# Fitting an antibody to an acidic patch on a peroxiredoxin

An exposed stretch of β-strands and loops, with aspartates scattered among small hydrophobic residues and a few positive charges, poses an awkward chemical problem. Its charged groups are comfortable in water, so a binder has to compensate for any water it displaces. Here that surface belongs to a peroxiredoxin from Burkholderiales, and the binder is an antibody Fv.

Target sequence: MVTATRLGKPYCVEIGNGRSVVRSDTHKDGQGGDAGMRPHELLESALAACVCMSIDLAARRAGVTLPACTADVAVDRLDHETGFDIALRFAAPLSHAQQTLVRDAVQASPVARTLGKPIRVRPATIVSG

Starting design: VH: QVQLQESGPGLVKPSETLSLTCTVSGFPVSEADWHWVRQAPGKGLEWLGVIDKDGSTLYNTPFTSRLTISVDTSKNQFSLKLSSVTAADTAVYYCARQRSSYLSHWGQGTLVTVSS VL: EIVLTQSPDFQSVTPKEKVTITCRASQSVGKKVHWYQQKPDQSPKLLIKHVLFPLSGIPSRFSGSGSGTDFTLTINSLEAEDAATYYCQQSYSSLLTFGQGTKLEIK

Here is the predicted structure of the unmutated complex.
Amino acid sequence: MVTATRLGKPYCVEIGNGRSVVRSDTHKDGQGGDAGMRPHELLESALAACVCMSIDLAARRAGVTLPACTADVAVDRLDHETGFDIALRFAAPLSHAQQTLVRDAVQASPVARTLGKPIRVRPATIVSG
Amino acid sequence: QVQLQESGPGLVKPSETLSLTCTVSGFPVSEADWHWVRQAPGKGLEWLGVIDKDGSTLYNTPFTSRLTISVDTSKNQFSLKLSSVTAADTAVYYCARQRSSYLSHWGQGTLVTVSS
Amino acid sequence: EIVLTQSPDFQSVTPKEKVTITCRASQSVGKKVHWYQQKPDQSPKLLIKHVLFPLSGIPSRFSGSGSGTDFTLTINSLEAEDAATYYCQQSYSSLLTFGQGTKLEIK
């Protein structure tokens, strides 16, 4: 669970889980700033991070060494679905076996699997102070 | 399935107001950000402005005093008005739909000639 | 204003050759660059979004690369139907800008 708290200026928020803190911000209606990633960039970041971690885990379990990896993730909001495009770059070419291991790790990524299910944003509960 | 169609007069006199309408089918005009882009004969693409789903507008700097973009949700249309036109405003005018941060759908374009 | 400068302005090319078109931004735009194809008397058509991702139905001979200020559209084996003008566009700023265009003609 994370908690987002509005800082004094529009639209910056501080987001924490009790151990780590990040900031999110945006520009809207002539207000706001660049104090952190935009909300959709945080969503892209969750998938990018999970994909990198899943590849790392798969390589360790298989006893395979991989070149350094960079993941680019872009959200693509379409009419009837939201897509996430993933591009992986490696510092050196991969063998066929390494490519298979990487593809399988991406498919098994927990955040990718979560995003691949129907998503329901339930109505917010408003609690009185 | 989303289609955009420009309409309006093809000839406008200097100093008058150029007025174009983009009719949107297959998607609610209130649910996306909509752009106008123009292209003078033999020239490149020039971004004019956008109206977002909240009704806020942003215009390219040279056009801030002359350009108005508006939405009519009842007709599922959005419109462009460009005042005080000159021959330099002769161009093909395109309407376009934004998805994410790119222009995914374009109308066929309509030529507007500014001439006496 | 973020200026996009394409190179070359014009290129006469032979089918099957590799074609490279560059786009340079006046400041860093991350990966917020998109490529469009415009054939004569037609509307622009989006080819590649966010530098790297071709749209569905785009031939595999089209690819993009780059980050920051320097971006490239590559056509690995040119087909006659690829004769068109190509534009890059940045969306890093809310004020969108296009490159001036690169016209490809078939020899």
């Amino acid at each position: 669970m994370v908690t987002a708290t509005r800082l004094g200026k529009p639209y910056c928020v501080e987001i924490g889980n009790g151990r780590s803190v990040v900031r999110s911000d945006t520009h809207k209606d002539g207000q706001g700033g660049d104090a952190g990633m935009r909300p959709h960039e945080l969503l892209e970041s969750a998938l990018a991070a999970c994909v990198c971690m899943s590849i790392d885990l798969a390589a360790r379990r298989a006893g395979v060494t991989l070149p350094a990896c960079t993941a680019d993730v872009a959200v693509d909001r379409l009419d009837h679905e939201t897509g996430f495009d993933i591009a992986l770059r490696f510092a050196a070419p991969l063998s066929h076996a390494q490519q298979t291991l990487v593809r399988d790790a991406v498919q098994a990524s927990p955040v990718a699997r979560t995003l691949g299910k129907p998503i329901r944003v339930r109505p917010a509960t408003i609690v009185s102070g | 399935q989303v289609q955009l169609q420009e309409s309006g007069p093809g000839l406008v006199k200097p100093s008058e107001t150029l007025s174009l309408t983009c009719t949107v089918s297959g998607f609610p005009v209130s649910e996306a950000d909509w752009h106008w882009v123009r292209q003078a004969p033999g020239k490149g693409l020039e971004w004019l402005g956008v109206i977002d789903k909240d009704g806020s507008t942003l215009y390219n700097t040279p056009f801030t005093s002359r350009l108005t973009i508006s939405v009519d949700t009842s007709k599922n249309q959005f419109s462009l008005k460009l005042s005080s036109v000159t021959a330099a405003d002769t161009a093909v005018y395109y309407c376009a739909r934004q998805r994410s941060s790119y222009l995914s759908h374009w109308g066929q374009g309509t030529l507007v000639t500014v001439s006496s | 204003e973020i200026v996009l400068t394409q190179s070359p302005d014009f290129q006469s090319v032979t089918p099957k050759e590799k074609v490279t078109i560059t786009c340079r931004a006046s400041q860093s735009v991350g990966k917020k660059v998109h490529w469009y194809q415009q054939k004569p008397d037609q509307s622009p058509k989006l080819l590649i979004k966010h530098v790297l991702f071709p749209l569905s139905g785009i031939p595999s001979r089209f690819s993009g690369s780059g980050s920051g200020t320097d971006f490239t559209l590559t056509i690995n084996s040119l087909e006659a139907e690829d004769a068109a003008t190509y534009y890059c566009q940045q969306s890093y700023s809310s004020l969108l800008t296009f490159g001036q265009g690169t016209k490809l003609e078939i020899k």

Every structure and outcome below is a computed prediction, not a laboratory measurement. H: and L: mark the antibody's heavy and light chains, each numbered sequentially, and target residues have no prefix. Each round edits the parent, the best design so far.

## Round 1: L:Gly30Phe

Q: L:Gly30, in CDR-L1, makes no consistent contact with the target. Does phenylalanine here favour or disfavour binding?

A: It strongly favours predicted binding, and the edit is carried forward. L:Phe30 makes no consistent contact either, although L:Phe53 now rests against Ala74. Replacing a flexible glycine may steady the loop, but the contacts alone do not explain so large a gain.

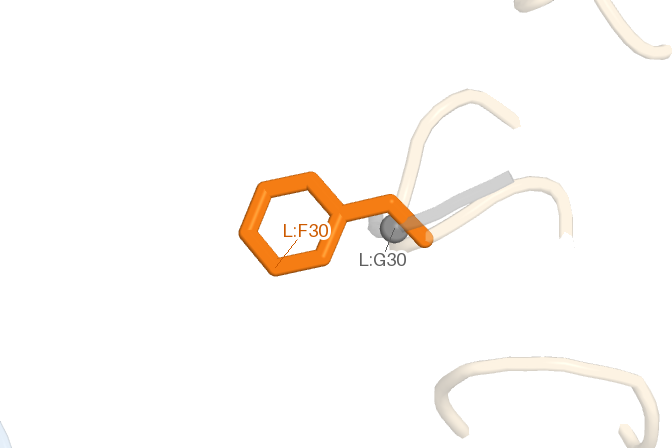
L:Gly30Phe has no target residue near enough to draw; close-ups show old side chains in gray, new ones in orange and target residues in blue. Here and below, any dashes link polar atoms that lie close in one sampled model; the discussion ignores those that don't recur across predictions.

## Round 2: L:Leu52Gly

Q: L:Leu52, in CDR-L2, leans on Asp72. Which binds more tightly, the glycine variant or the parent?

A: The parent is predicted to. Glycine loses the contact, which suggests that some side-chain bulk beside Asp72 is useful.

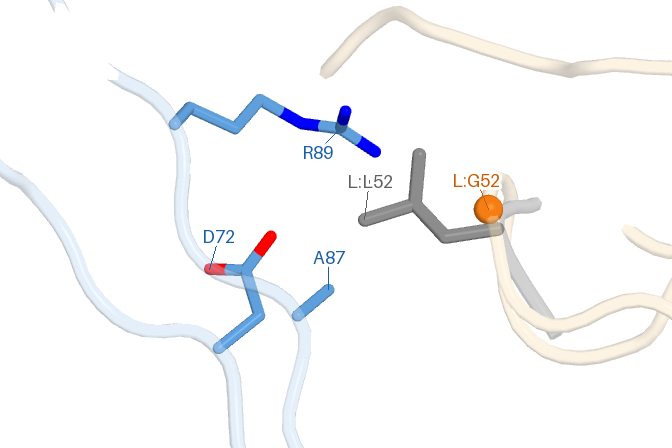
L:Leu52Gly with target Asp72, Ala87 and Arg89.

## Round 3: H:Asp52Thr

Q: H:Asp52, in CDR-H2, has no regular partner on the target. Does threonine send binding up, down or flat?

A: Flat, in the prediction. Threonine finds no partner either, so this negative charge seems dispensable in this parent.

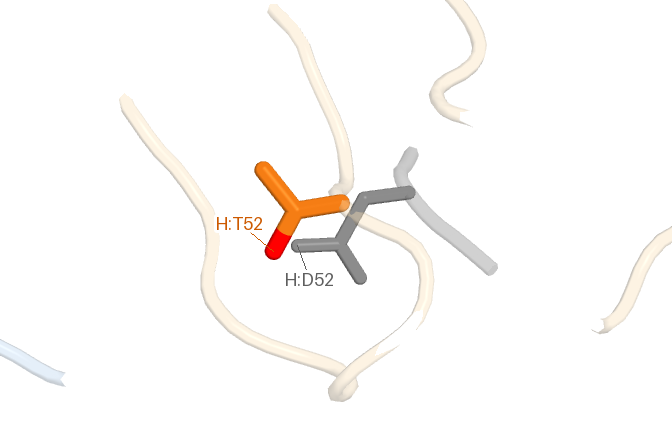
H:Asp52Thr, with no target residue near enough to draw.

## Round 4: L:Lys31Arg

Q: L:Lys31, in CDR-L1, lies against Asp72 and forms a salt bridge with it, close to the positive Arg89. What does arginine do for binding?

A: It disfavours modelled binding. The salt bridge and the nearby like charge remain, but the packing against Asp72 goes. Arginine's broad, flat tip may fit less well than lysine's compact one.

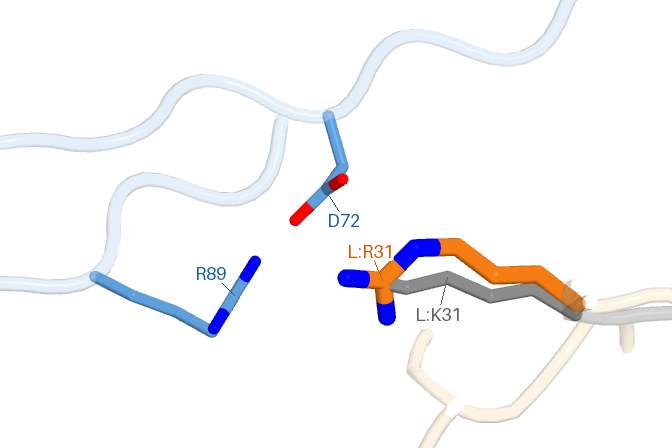
L:Lys31Arg with target Asp72 and Arg89.

## Round 5: H:Arg99Glu

Q: H:Arg99, in CDR-H3, rests on Leu78 and pairs with the charge of Asp79. Is the glutamate variant or the parent the tighter binder?

A: The parent, by prediction. Glutamate gives up both interactions and puts a negative charge beside Asp79, probably adding repulsion to the loss.

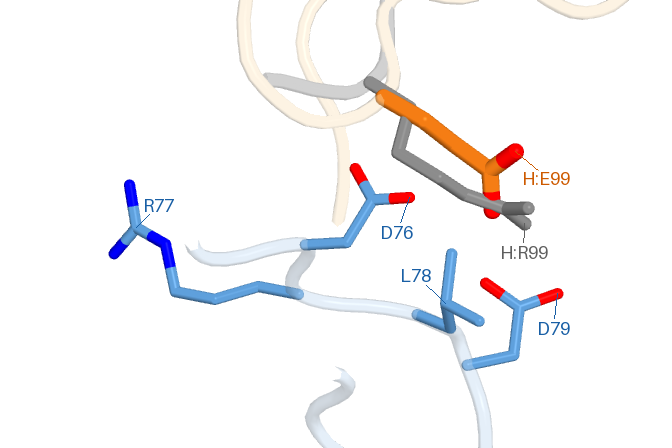
H:Arg99Glu with target Asp76, Arg77, Leu78 and Asp79.

## Round 6: H:Phe27Arg

Q: H:Phe27, in CDR-H1, sits against Asp79. Which way does binding move with arginine?

A: Computed binding stays flat. Arginine keeps the packing and adds a salt bridge to Asp79. That aspartate already pairs with H:Arg97 and H:Arg99, so another positive partner may have little to offer.

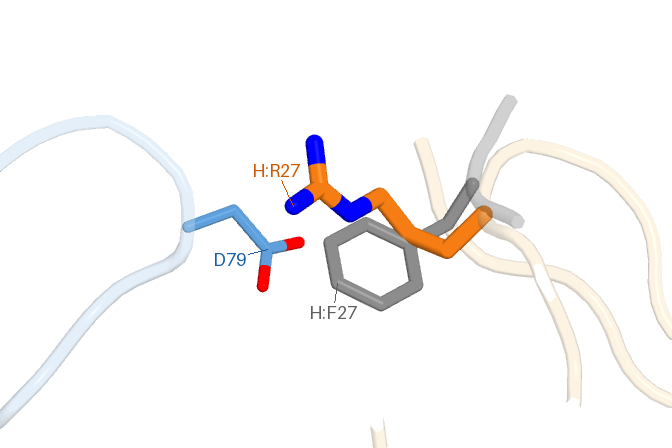
H:Phe27Arg with target Asp79.

## Round 7: H:Arg97His

Q: H:Arg97, in CDR-H3, forms a salt bridge with Asp79. Does histidine help or hinder binding?

A: It hinders predicted binding. Histidine holds no lasting contact with the target, probably because it is too short, and too seldom charged, to replace the bridge.

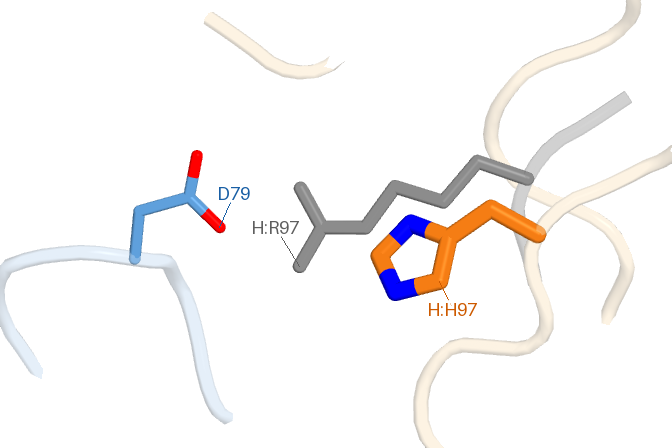
H:Arg97His with target Asp79.

## Round 8: H:Ser56Ile

Q: H:Ser56, in CDR-H2, does not reliably touch the target. Which holds on more tightly, the isoleucine variant or the parent?

A: Neither; their predictions look equivalent. Isoleucine reaches Asp29, but a hydrocarbon laid against a charged loop residue probably earns little.

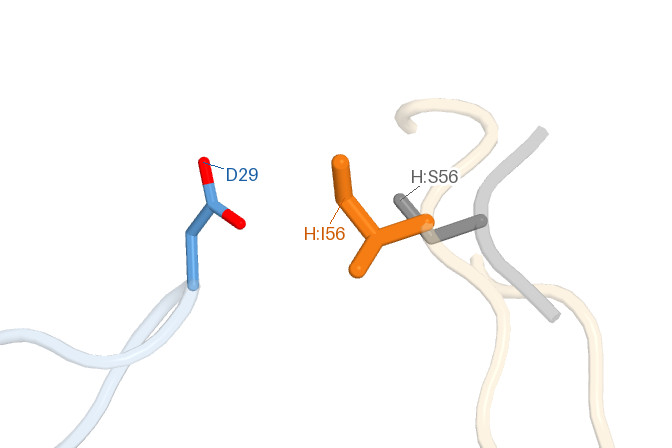
H:Ser56Ile with target Asp29.

## Round 9: H:Tyr102Asn

Q: H:Tyr102, in CDR-H3, hydrogen-bonds to Asp76. Is binding up, down or flat with asparagine?

A: Flat, as modelled, even though the shorter side chain loses the contact. The hydrogen bond may be worth little more than the bonds to water that can replace it.

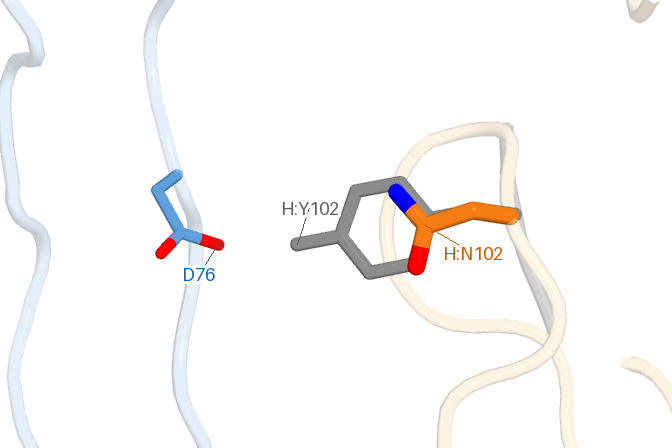
H:Tyr102Asn with target Asp76.

## Round 10: H:Phe27Val

Q: The parent still has the ring of H:Phe27 against Asp79. Does valine favour or disfavour binding?

A: It is predicted to do neither. Valine falls out of regular contact with the target. With phenylalanine, arginine and valine all faring alike, this position appears to contribute little.

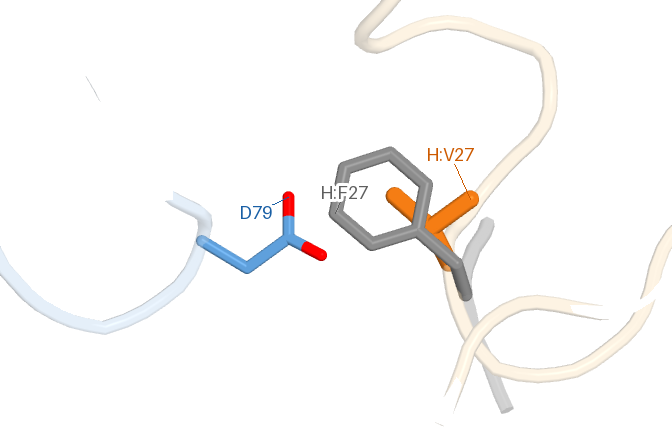
H:Phe27Val with target Asp79.

## Round 11: L:Leu52Tyr

Q: L:Leu52 rests on Asp72. Between a tyrosine variant and the parent, which binds more tightly?

A: Neither has a predicted edge. Tyrosine hydrogen-bonds to Asp72 and Arg89 and lies against both, as well as Ala87. The cost of stripping water from these polar groups may cancel the gain. Taken with glycine's result, this suggests that leucine already supplies enough bulk.

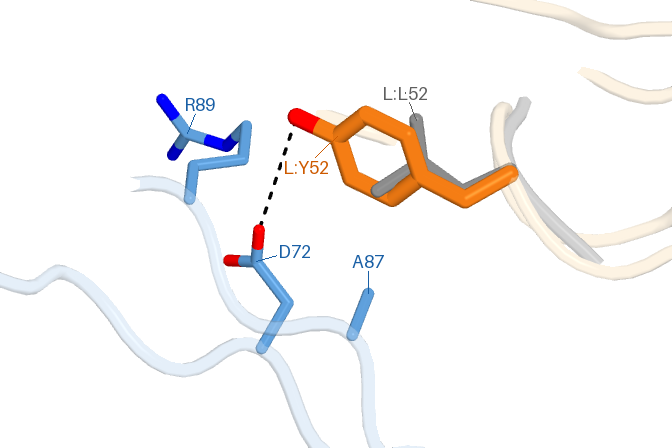
L:Leu52Tyr with target Asp72, Ala87 and Arg89.

## Round 12: H:Arg99Pro

Q: H:Arg99 touches Leu78 and bridges to Asp79. Where does proline take binding?

A: Down, in the prediction. Proline loses both contacts and only grazes Arg77. It may also constrain the loop, but since glutamate falls short too, the simplest shared explanation is the loss of arginine's interactions.

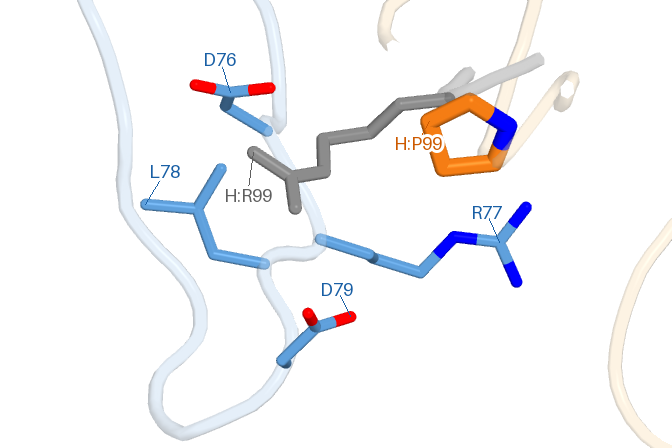
H:Arg99Pro with target Asp76, Arg77, Leu78 and Asp79.

## Round 13: L:Lys31Asn

Q: L:Lys31 offers Asp72 both packing and a salt bridge, with Arg89 nearby. Is asparagine favourable for binding?

A: It is predicted to be strongly unfavourable. Asparagine lets go of Asp72 and merely brushes Ala74, and packing gained between the framework residue L:Lys49 and Asp76 does not compensate. Arginine keeps the bridge and suffers less, so both charge and fit seem to matter.

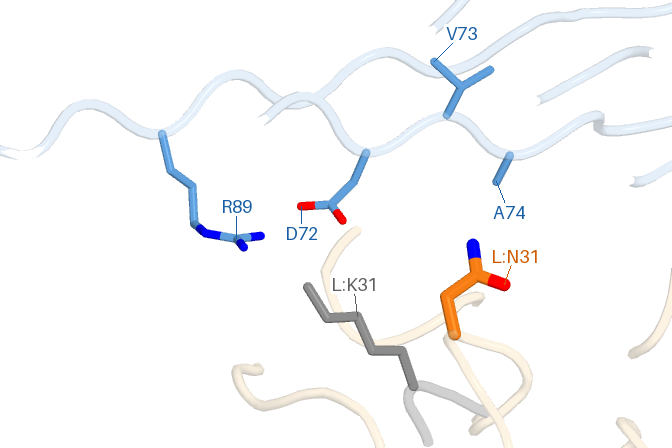
L:Lys31Asn with target Asp72, Val73, Ala74 and Arg89.

## Round 14: L:Phe53Leu

Q: L:Phe53, in CDR-L2, lies across the strand residues Ala74, Asp85, Ile86 and Ala87. Does the leucine variant or the parent bind more tightly?

A: The parent, by a wide predicted margin. The variant cannot be placed reliably on the target, so its contacts are unknown. Plausibly, the small alanines leave a flat surface that a ring covers better than a branched side chain does.

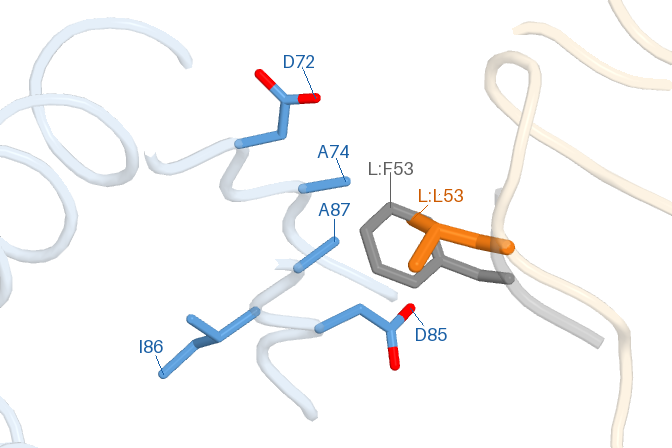
L:Phe53Leu with target Asp72, Ala74, Asp85, Ile86 and Ala87.

## Round 15: L:Ser91Val

Q: L:Ser91, in CDR-L3, has no persistent target contact. With valine, is binding up, down or flat?

A: Predicted binding goes up, and the edit is kept. Valine has no persistent contact either, but H:Ser100 gains hydrogen bonds to Asp76 and the backbone of Arg77, while H:Tyr102 settles against Asp76. Valine may act indirectly by positioning the neighbouring CDR-H3.

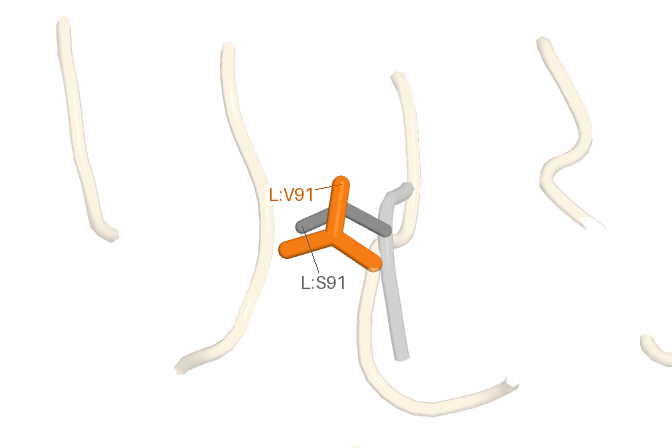
L:Ser91Val, with no target residue near enough to draw.

## The final design: L:Gly30Phe/L:Ser91Val

The best design overall is L:Gly30Phe/L:Ser91Val. It is predicted to bind far better than the start, with moderate confidence in the modelled interface.

Final sequence: VH: QVQLQESGPGLVKPSETLSLTCTVSGFPVSEADWHWVRQAPGKGLEWLGVIDKDGSTLYNTPFTSRLTISVDTSKNQFSLKLSSVTAADTAVYYCARQRSSYLSHWGQGTLVTVSS VL: EIVLTQSPDFQSVTPKEKVTITCRASQSVFKKVHWYQQKPDQSPKLLIKHVLFPLSGIPSRFSGSGSGTDFTLTINSLEAEDAATYYCQQVYSSLLTFGQGTKLEIK

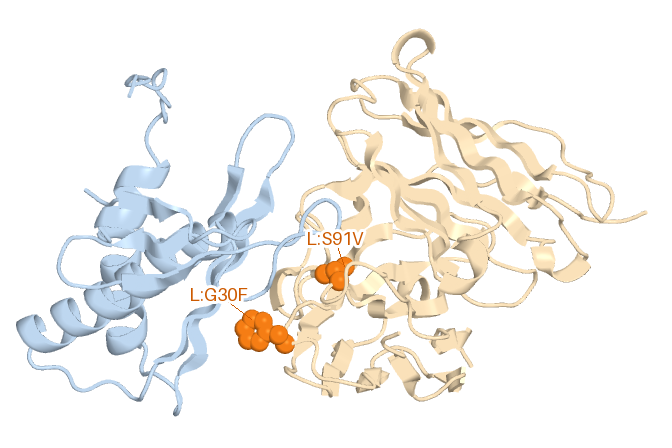
The final complex, with the target in pale blue, the antibody in pale orange and the L:Gly30Phe/L:Ser91Val side chains as orange spheres.

## What this target wants

On the target's strands, the predictions favour the aromatic ring of L:Phe53 over Ala74 and Ala87, the charge and shape of L:Lys31 at Asp72, and a substantial side chain, leucine or tyrosine, at L:52. At the Leu78 and Asp79 loop they favour H:Arg97 and H:Arg99. The latter keeps only its Leu78 packing in the final model, so its value may go beyond charge. That model also pairs L:Lys49 with Asp76 and Asp85, L:Lys32 with Glu41, and H:Asp54 with Lys28, though no edit tests those positions.

The predicted gains come from phenylalanine at L:30 and valine at L:91, which probably support the contacting loops. Extra direct contacts at H:27, H:56 and L:52 bring no clear benefit. The predictions argue against placing a negative charge beside Asp79, shortening the basic side chains at L:31, H:97 or H:99, stripping L:52 to glycine, or trading the ring at L:53 for leucine.